# A minibinder on the helical face of a carrier domain

The surface covered by this binder was largely helical, with aliphatic and polar side chains lying beside an acidic loop. It belonged to a carrier domain-containing protein from Robinsoniella sp. RHS.

Target sequence: MEGVIGMYERKEIYSIIRNILRTLFGDDYTECDFDSIGENDRIDDLFEVNSIMAIQIIVCFENEMEFELEDEDLTQETVTSLKNLAECYYQRKGNKELT

Starting sequence of the 77-residue minibinder: QSIYESAEEALAYFVEVLEKNGEIDDSELMKLFRKIFKEYQKQNGGADMEAVKPFFPFLQAIEDALKEALKKKKKKQ

The binder met this surface with its second and third helices and the loop between them. Structures and binding effects alike were computed rather than measured. Each step made several substitutions in the running best, initially the starting design. Substituted residues always belong to the binder, and their contact partners to the target.

## Step 1. K31H + R34L + F56P

Binder K31 lay against target D71, and F56 against Q56. Binder R34 touched I55 and L74, formed salt bridges with E62 and D71, and hydrogen-bonded to the L69 backbone.

The variant was predicted to be a weaker binder than the starting design and was dropped. It could not be placed reliably on the target. Leucine cannot reproduce arginine's polar bonds, and proline may have distorted helix 3.

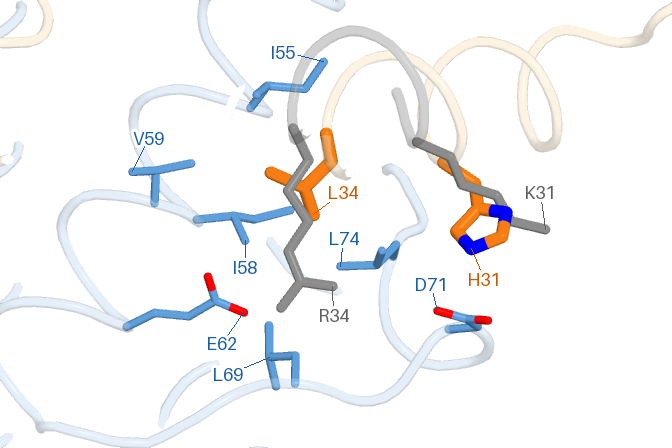
R34L and K31H are shown with old side chains in gray, new ones in orange, and target residues including E62, D71 and L74 in blue. These views use one predicted model apiece and draw its polar contacts as dashes; the text goes by what most predictions agree on, which may be fewer bonds.

## Step 2. M30E + K31T

On helix 2, binder M30 nestled among target S51, I55, L74 and T75, while K31 touched D71.

With these substitutions, the binder ended up weaker in the prediction, and the starting design stayed. No dependable binding geometry emerged. Burying glutamate's charge beside isoleucine and leucine was a plausible cost.

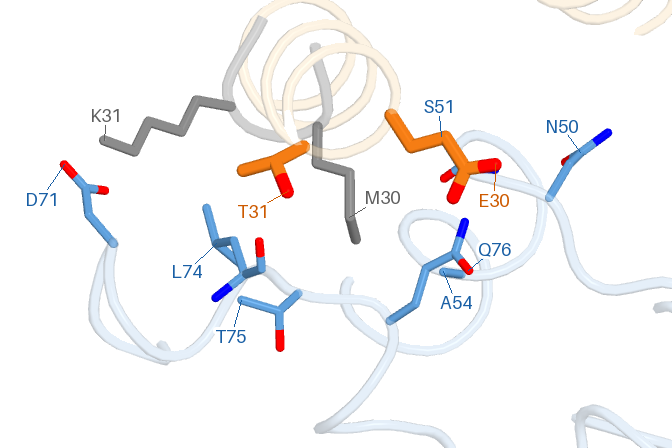
M30E and K31T are laid onto the earlier design's pose, near target S51, D71, L74 and T75.

## Step 3. M49I + E63Y

On helix 3, binder M49 touched target C60, and E63 rested against I52.

The pair appeared to boost predicted binding and gave the new running best. Binder I49 reached I20 and T23 as well as C60, while Y63 met N50 and I52. Branched isoleucine may have fitted its largely nonpolar patch better, and a ring may have suited I52 better than a carboxylate.

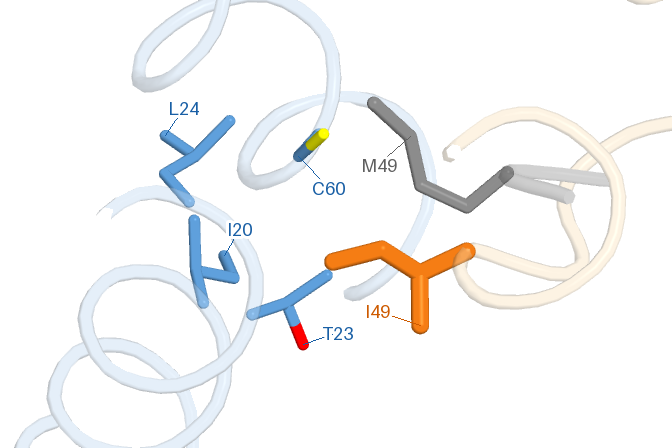
M49I is shown with target I20, T23, L24 and C60.

## Step 4. D26E + F33K + Q60R

Binder F33 lay against target I52. Binder D26 only grazed S51 and Q76, as Q60 did N50, I52 and M53.

The computed verdict was much worse binding, and the set was discarded. The complex was too uncertain to interpret, but bringing positive charges near the target's hydrophobic I52 was probably unfavorable.

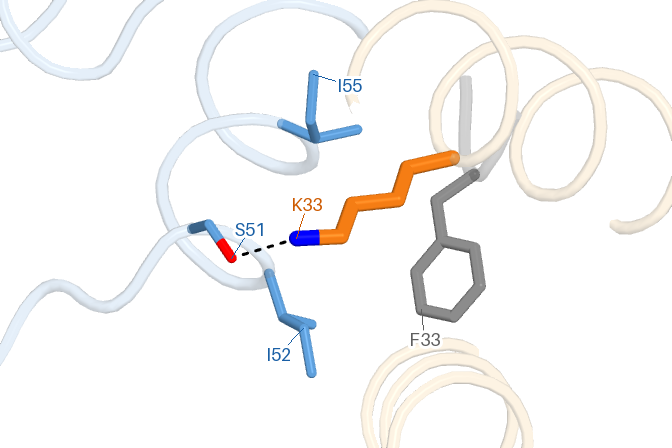
F33K is shown with target S51, I52 and I55.

## Step 5. F33Y + K38L + Q60L

Binder K38 formed a salt bridge with target E62. Binder F33 covered I52, and Q60 skirted the same area.

The modelled interface was far poorer than that of the running best, which stood. With no trustworthy placement, the cause remained open: leucine could not keep the salt bridge, and tyrosine's hydroxyl may have lacked a partner.

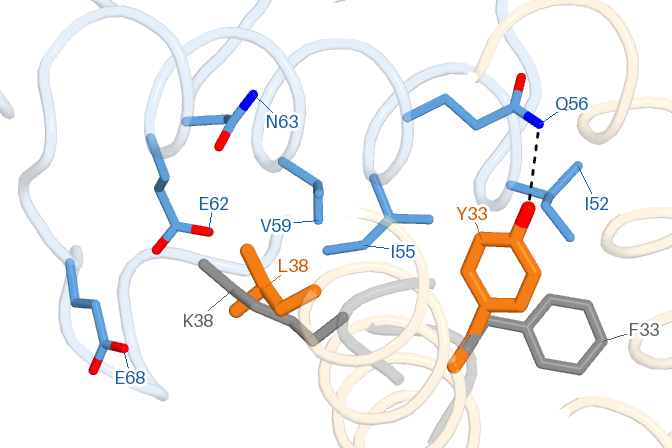
K38L and F33Y are shown with target residues including I52, V59 and E62.

## Step 6. K31M + F33M + F37Y + P54N

Binder K31 touched target D71 and L74, F33 touched I52, and F37 lay across Q56, V59 and C60. Binder P54, in helix 3, had no consistent partner.

Predicted binding went up, and all four substitutions were carried forward. Both methionines kept their predecessors' partners, while Y37 stayed on V59 and hydrogen-bonded to target N63, as the binder's A47 backbone now did too. Binder D26 and L29 gained packing against S51 and I52, whereas F56, L59 and Y63 lost it against L24, Q56 and I52, respectively. The bonds to N63 may have helped, as may removing a helical proline, but no effect was isolated.

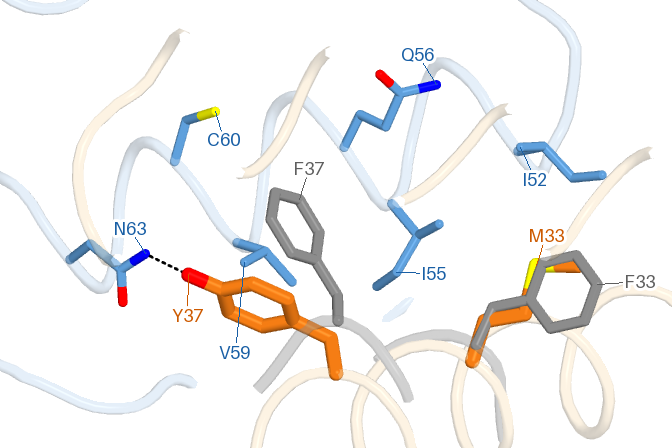
F37Y and F33M are shown with target residues including I52, V59 and N63.

## Step 7. M31Y + R34S + I49Y + K53L

Binder M31 touched target D71 and L74, beside R34 and its salt bridges. Binder I49 sat among I20, T23, C60 and E64. Binder K53 lay along T23 and L24, bonding to the T23 backbone and pairing with D27.

This variant was predicted to bind far more weakly and was rejected. Its position on the target was unresolved. The substitutions removed charged partners for target acids, and the tyrosines may also have been too bulky.

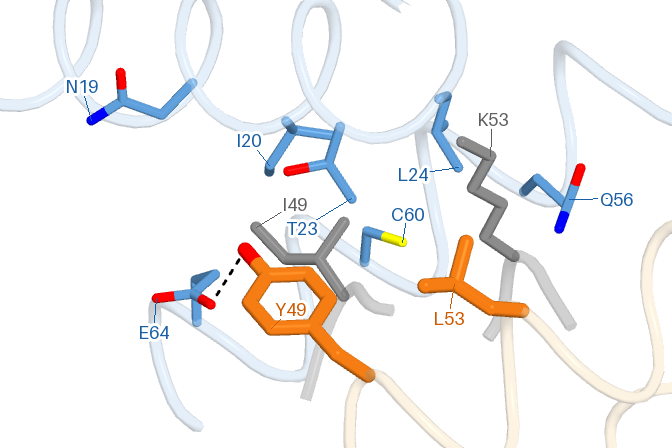
I49Y and K53L are shown with target residues including I20, T23, L24 and C60.

## Step 8. M30V + Y37L + K53Q

Binder M30 filled the space among target S51, A54, I55, L74 and T75. Binder Y37 engaged V59 and N63, and K53 engaged T23, L24 and D27.

Once these were swapped in, computed binding ended up much weaker, so none was kept. New contacts could not be assigned. Valine was probably too short to replace methionine, while leucine lacked the hydroxyl for N63 and glutamine the charge for D27.

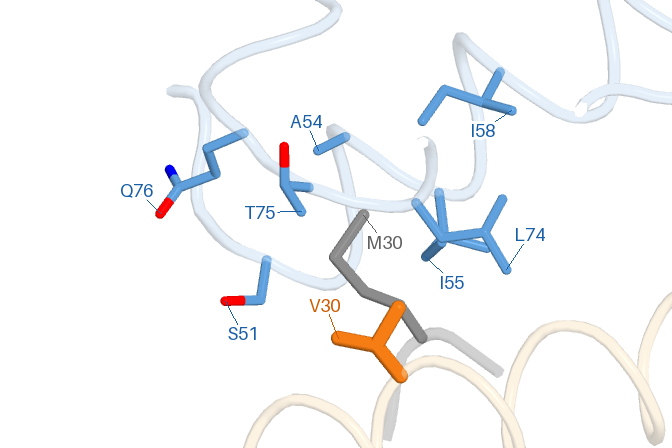
M30V is shown with target residues including A54, I55, L74 and T75.

## Step 9. S27N + A47P

Binder S27 brushed target L74. In the binder's loop, A47 rested on N63 and hydrogen-bonded to it through the backbone.

The pair appeared to compromise predicted binding and was set aside. Binder N27 only skimmed L74 and T75, and P47 still touched N63 but without the hydrogen bond. Proline has no backbone NH and restricts loop shape, either of which could explain that loss.

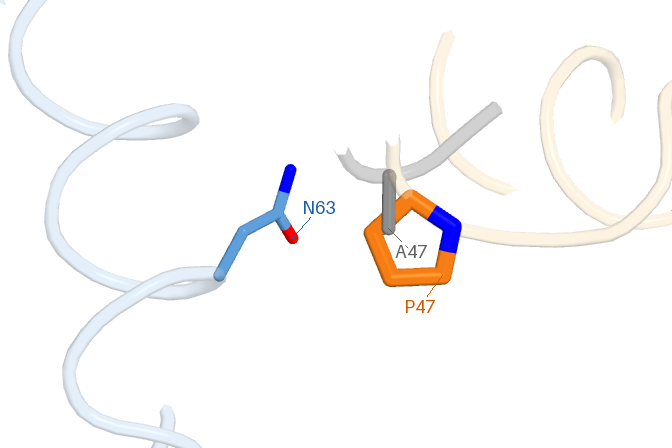
A47P is shown with target N63.

## Step 10. D26H + M30N + M31D

Binder D26 touched target S51, M30 occupied the hollow beside I55 and L74, and M31 lay on D71 and L74.

The predicted verdict was sharply worsened binding, leaving the running best in place. No reliable complex was obtained. Short polar residues presumably covered L74 poorly, and aspartate at binder position 31 may have repelled target D71.

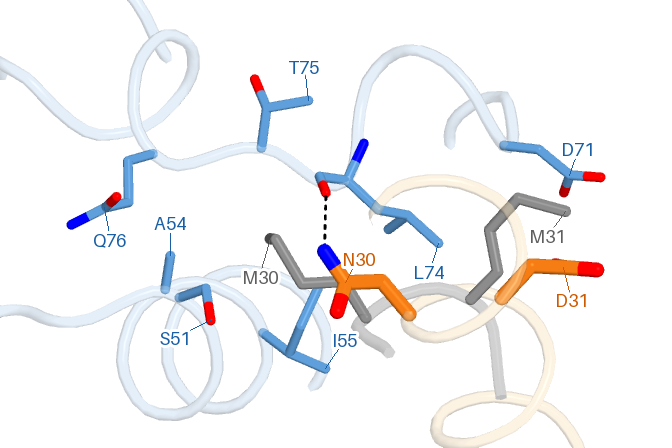
M30N and M31D are shown with target residues including I55, D71 and L74.

## Step 11. A47L + K53M

Binder A47 held target N63 through its backbone, while K53 packed against T23 and L24 and made polar bonds to T23 and D27.

The computed interface was worse than that of the running best, and the pair was dropped. Binder L47 touched N63 without the hydrogen bond. Binder M53 kept L24 and gained a backbone bond to Q56, but gave up T23 and D27. Target V59 gained contact with F56 and lost it with R34. The forfeited polar bonds may have outweighed the gains.

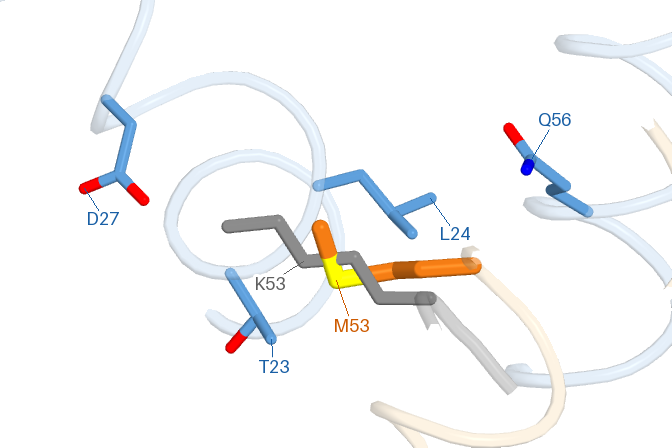
K53M is shown with target T23, L24, D27 and Q56.

## Step 12. E39K + P57N

Neither binder E39, in helix 2, nor P57, in helix 3, touched the target consistently.

Modelled binding rose, and this variant became the running best. Neither new residue found a steady partner, and binder V52 and K53 lost packing against Q56 and T23, respectively, so contacts did not explain the gain. Removing proline may have steadied the helix, or added positive charge may have suited the acidic target.

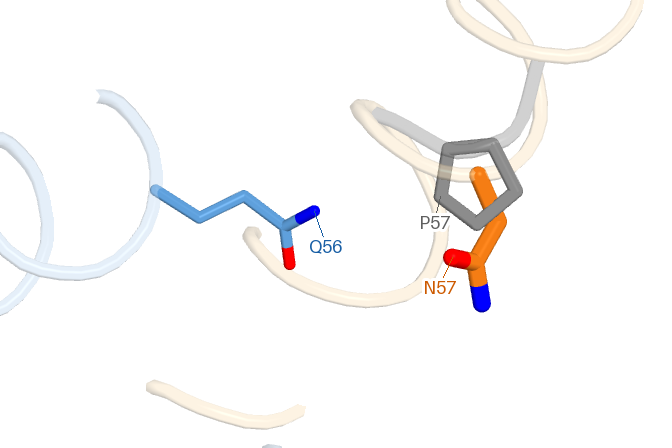
P57N is shown with target Q56.

## Step 13. V52Y + Q60G

On helix 3, binder V52 sat against target V59 and C60, and Q60 against I52.

The variant was expected to be a far weaker binder and was not retained. Binder Y52 merely grazed C60 and N63, and G60 scarcely reached I52. Binder A47 lost its bond to N63, although M33 gained I55 and K38 paired with E68. Tyrosine was probably too large for valine's place, and glycine may have loosened the helix.

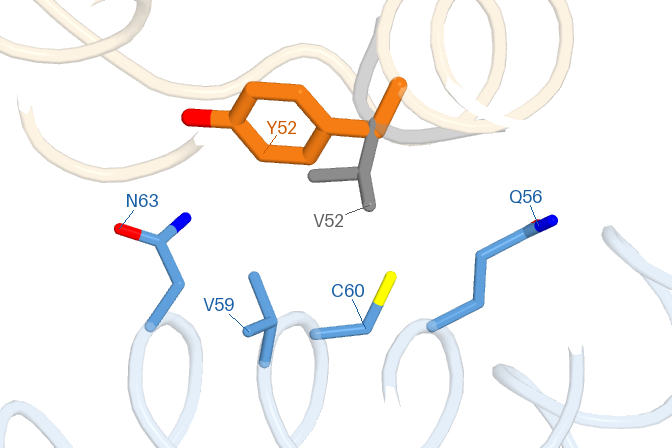
V52Y is shown with target Q56, V59, C60 and N63.

## Step 14. M33F + V52S

Binder M33 touched target I52, and V52 covered V59 and C60.

With this pair, the binder ended up much weaker in the prediction, and the running best stood. The restored F33 kept I52, but S52 made only glancing contacts. Binder A47 lost its hold on N63, while Q41 gained a bond to it and K38 paired with E68. Since phenylalanine had served in earlier designs, lost nonpolar packing at binder position 52 was the likelier cause.

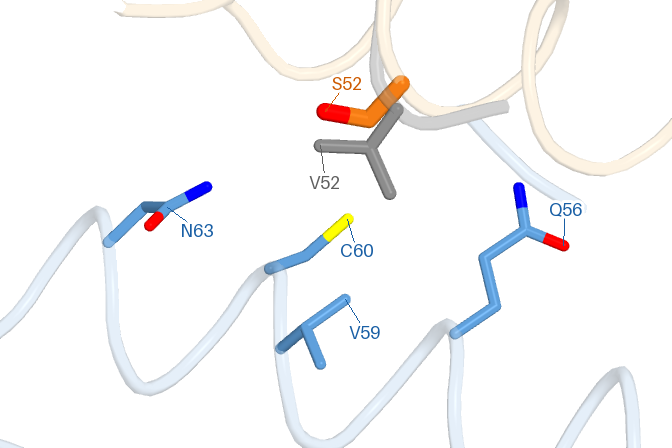
V52S is shown with target Q56, V59, C60 and N63.

## Step 15. Q41K + F56V + K74R

Binder F56 spread over target I55, Q56 and V59, whereas Q41 and K74 had no lasting contacts.

The set appeared to strengthen predicted binding and was carried forward. Binder K41 hydrogen-bonded to N63, V56 touched only Q56, and R74 remained without a steady partner. Target Q56 also gained packing from K53 and a hydrogen bond from N57. Binder L29 lost I52, R34 lost I55, and K53 lost its salt bridge to D27. Lysine's reach may have helped, and the smaller valine may have let its neighbors approach Q56.

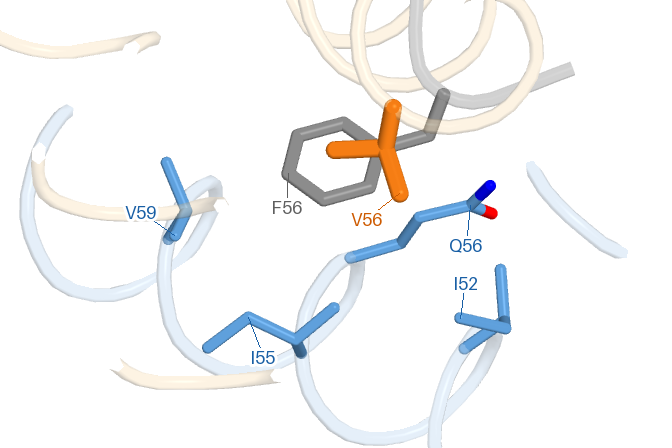
F56V is shown with target I52, I55, Q56 and V59.

## Step 16. A47P + E50Q

Binder A47 touched and hydrogen-bonded to target N63, while E50 made only faint contact with T23.

The computed verdict was greatly worsened binding, and the pair was rejected. Binder P47 hardly reached N63, and Q50 stayed marginal. Binder R34 regained I55, K41 packed against N63, and K53 bonded to the L24 backbone, but these gains apparently did not offset the disturbed loop contact.

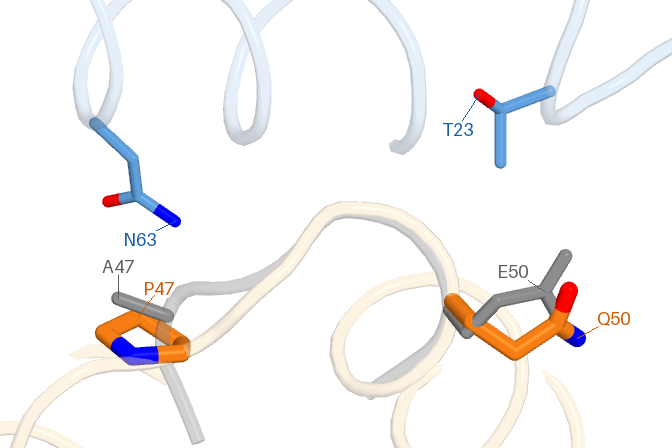
A47P and E50Q are shown with target T23 and N63.

## Step 17. S27N + A47P

The substitutions of step 9 recurred in the newer running best, where binder S27 still brushed target L74 and A47 still bonded to N63.

The modelled interface was far worse than that of the running best, which was retained. Binder N27 remained peripheral, and P47 touched N63 without bonding to it. Binder R34 regained I55, while K53 lost Q56. Every variant with proline at position 47 lacked the backbone bond, which suggested a shared cause.

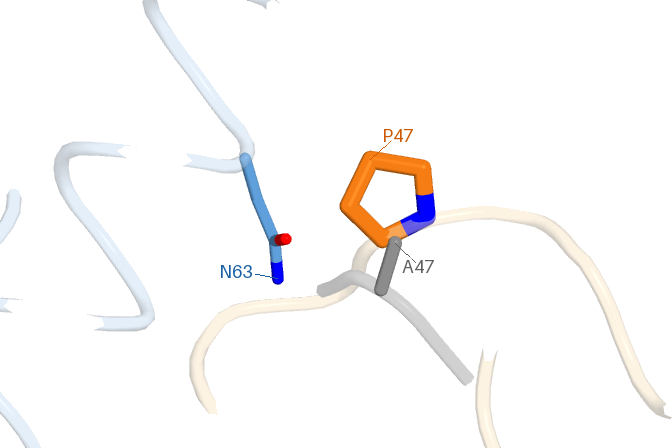
A47P is shown beside target N63.

## Step 18. R34H + K41A + V56S

Binder R34 paired with target E62 and D71, bonded to the L69 backbone, and lay on V59 and L74. Binder K41 bonded to N63, and V56 touched Q56.

Predicted binding fell steeply, and the set was discarded. Binder H34 touched L74 and hydrogen-bonded to E62 but formed no salt bridge. Binder A41 had no steady partner, while S56 hydrogen-bonded to Q56. Among other shifts, binder Y37 lost its bond to N63 and K53 regained D27. Shorter, mostly neutral histidine probably could not span the acidic site, and the bonds lost at N63 may have added to the cost.

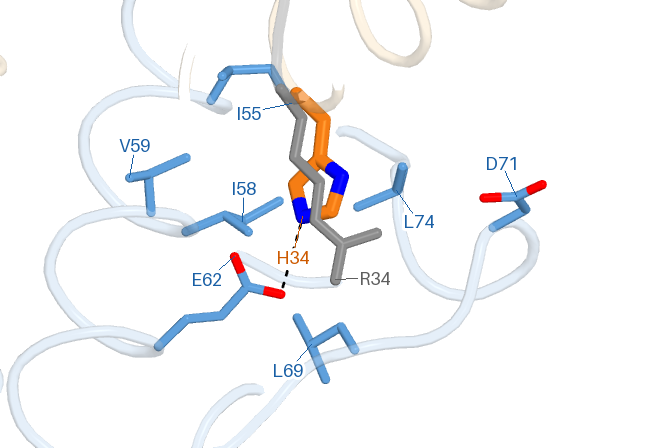
R34H is shown with target residues including E62, L69, D71 and L74.

## What the predictions favored

The best design overall came from step 15 and carried K31M + F33M + F37Y + E39K + Q41K + M49I + P54N + F56V + P57N + E63Y + K74R. It was predicted to bind far better than the starting design, with a confidently modelled interface.

Final sequence: QSIYESAEEALAYFVEVLEKNGEIDDSELMMLMRKIYKKYKKQNGGADIEAVKNFVNFLQAIYDALKEALKKKRKKQ

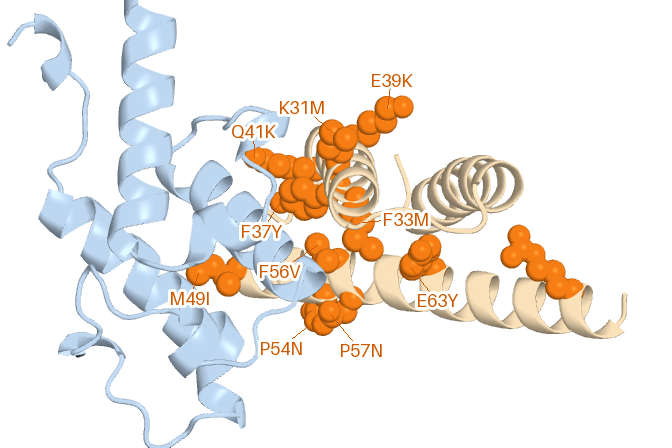
The whole final complex is shown with the target in pale blue, the binder in pale orange, and side chains that differ from the start as orange spheres.

Because substitutions always came in groups, preferences at single positions remain inferences. On binder helix 2, the predictions favored long, flexible nonpolar side chains: M30 in the hollow beside target I55 and L74, M31 over L74, and M33 on I52. The target's acids called for long basic residues, with R34 reaching E62, D71 and the L69 backbone, and K38 pairing with E62 and E68. Target N63 was best served by hydrogen bonds from binder Y37, K41 and the backbone of a small A47.

On helix 3, the predictions favored compact branched residues, with I49 against target I20, T23, L24 and C60, V52 against V59 and C60, and V56 against Q56. Binder K53, N57 and Q60 added contacts along target L24, Q56 and I52, and replacing this helix's prolines accompanied predicted gains.

The changes to avoid, on this computed evidence, were short or polar residues at binder position 30, lysine or tyrosine at 33, loss of arginine at 34 or lysine at 53, proline or leucine at 47, and either a bulky ring or a small polar residue at 52.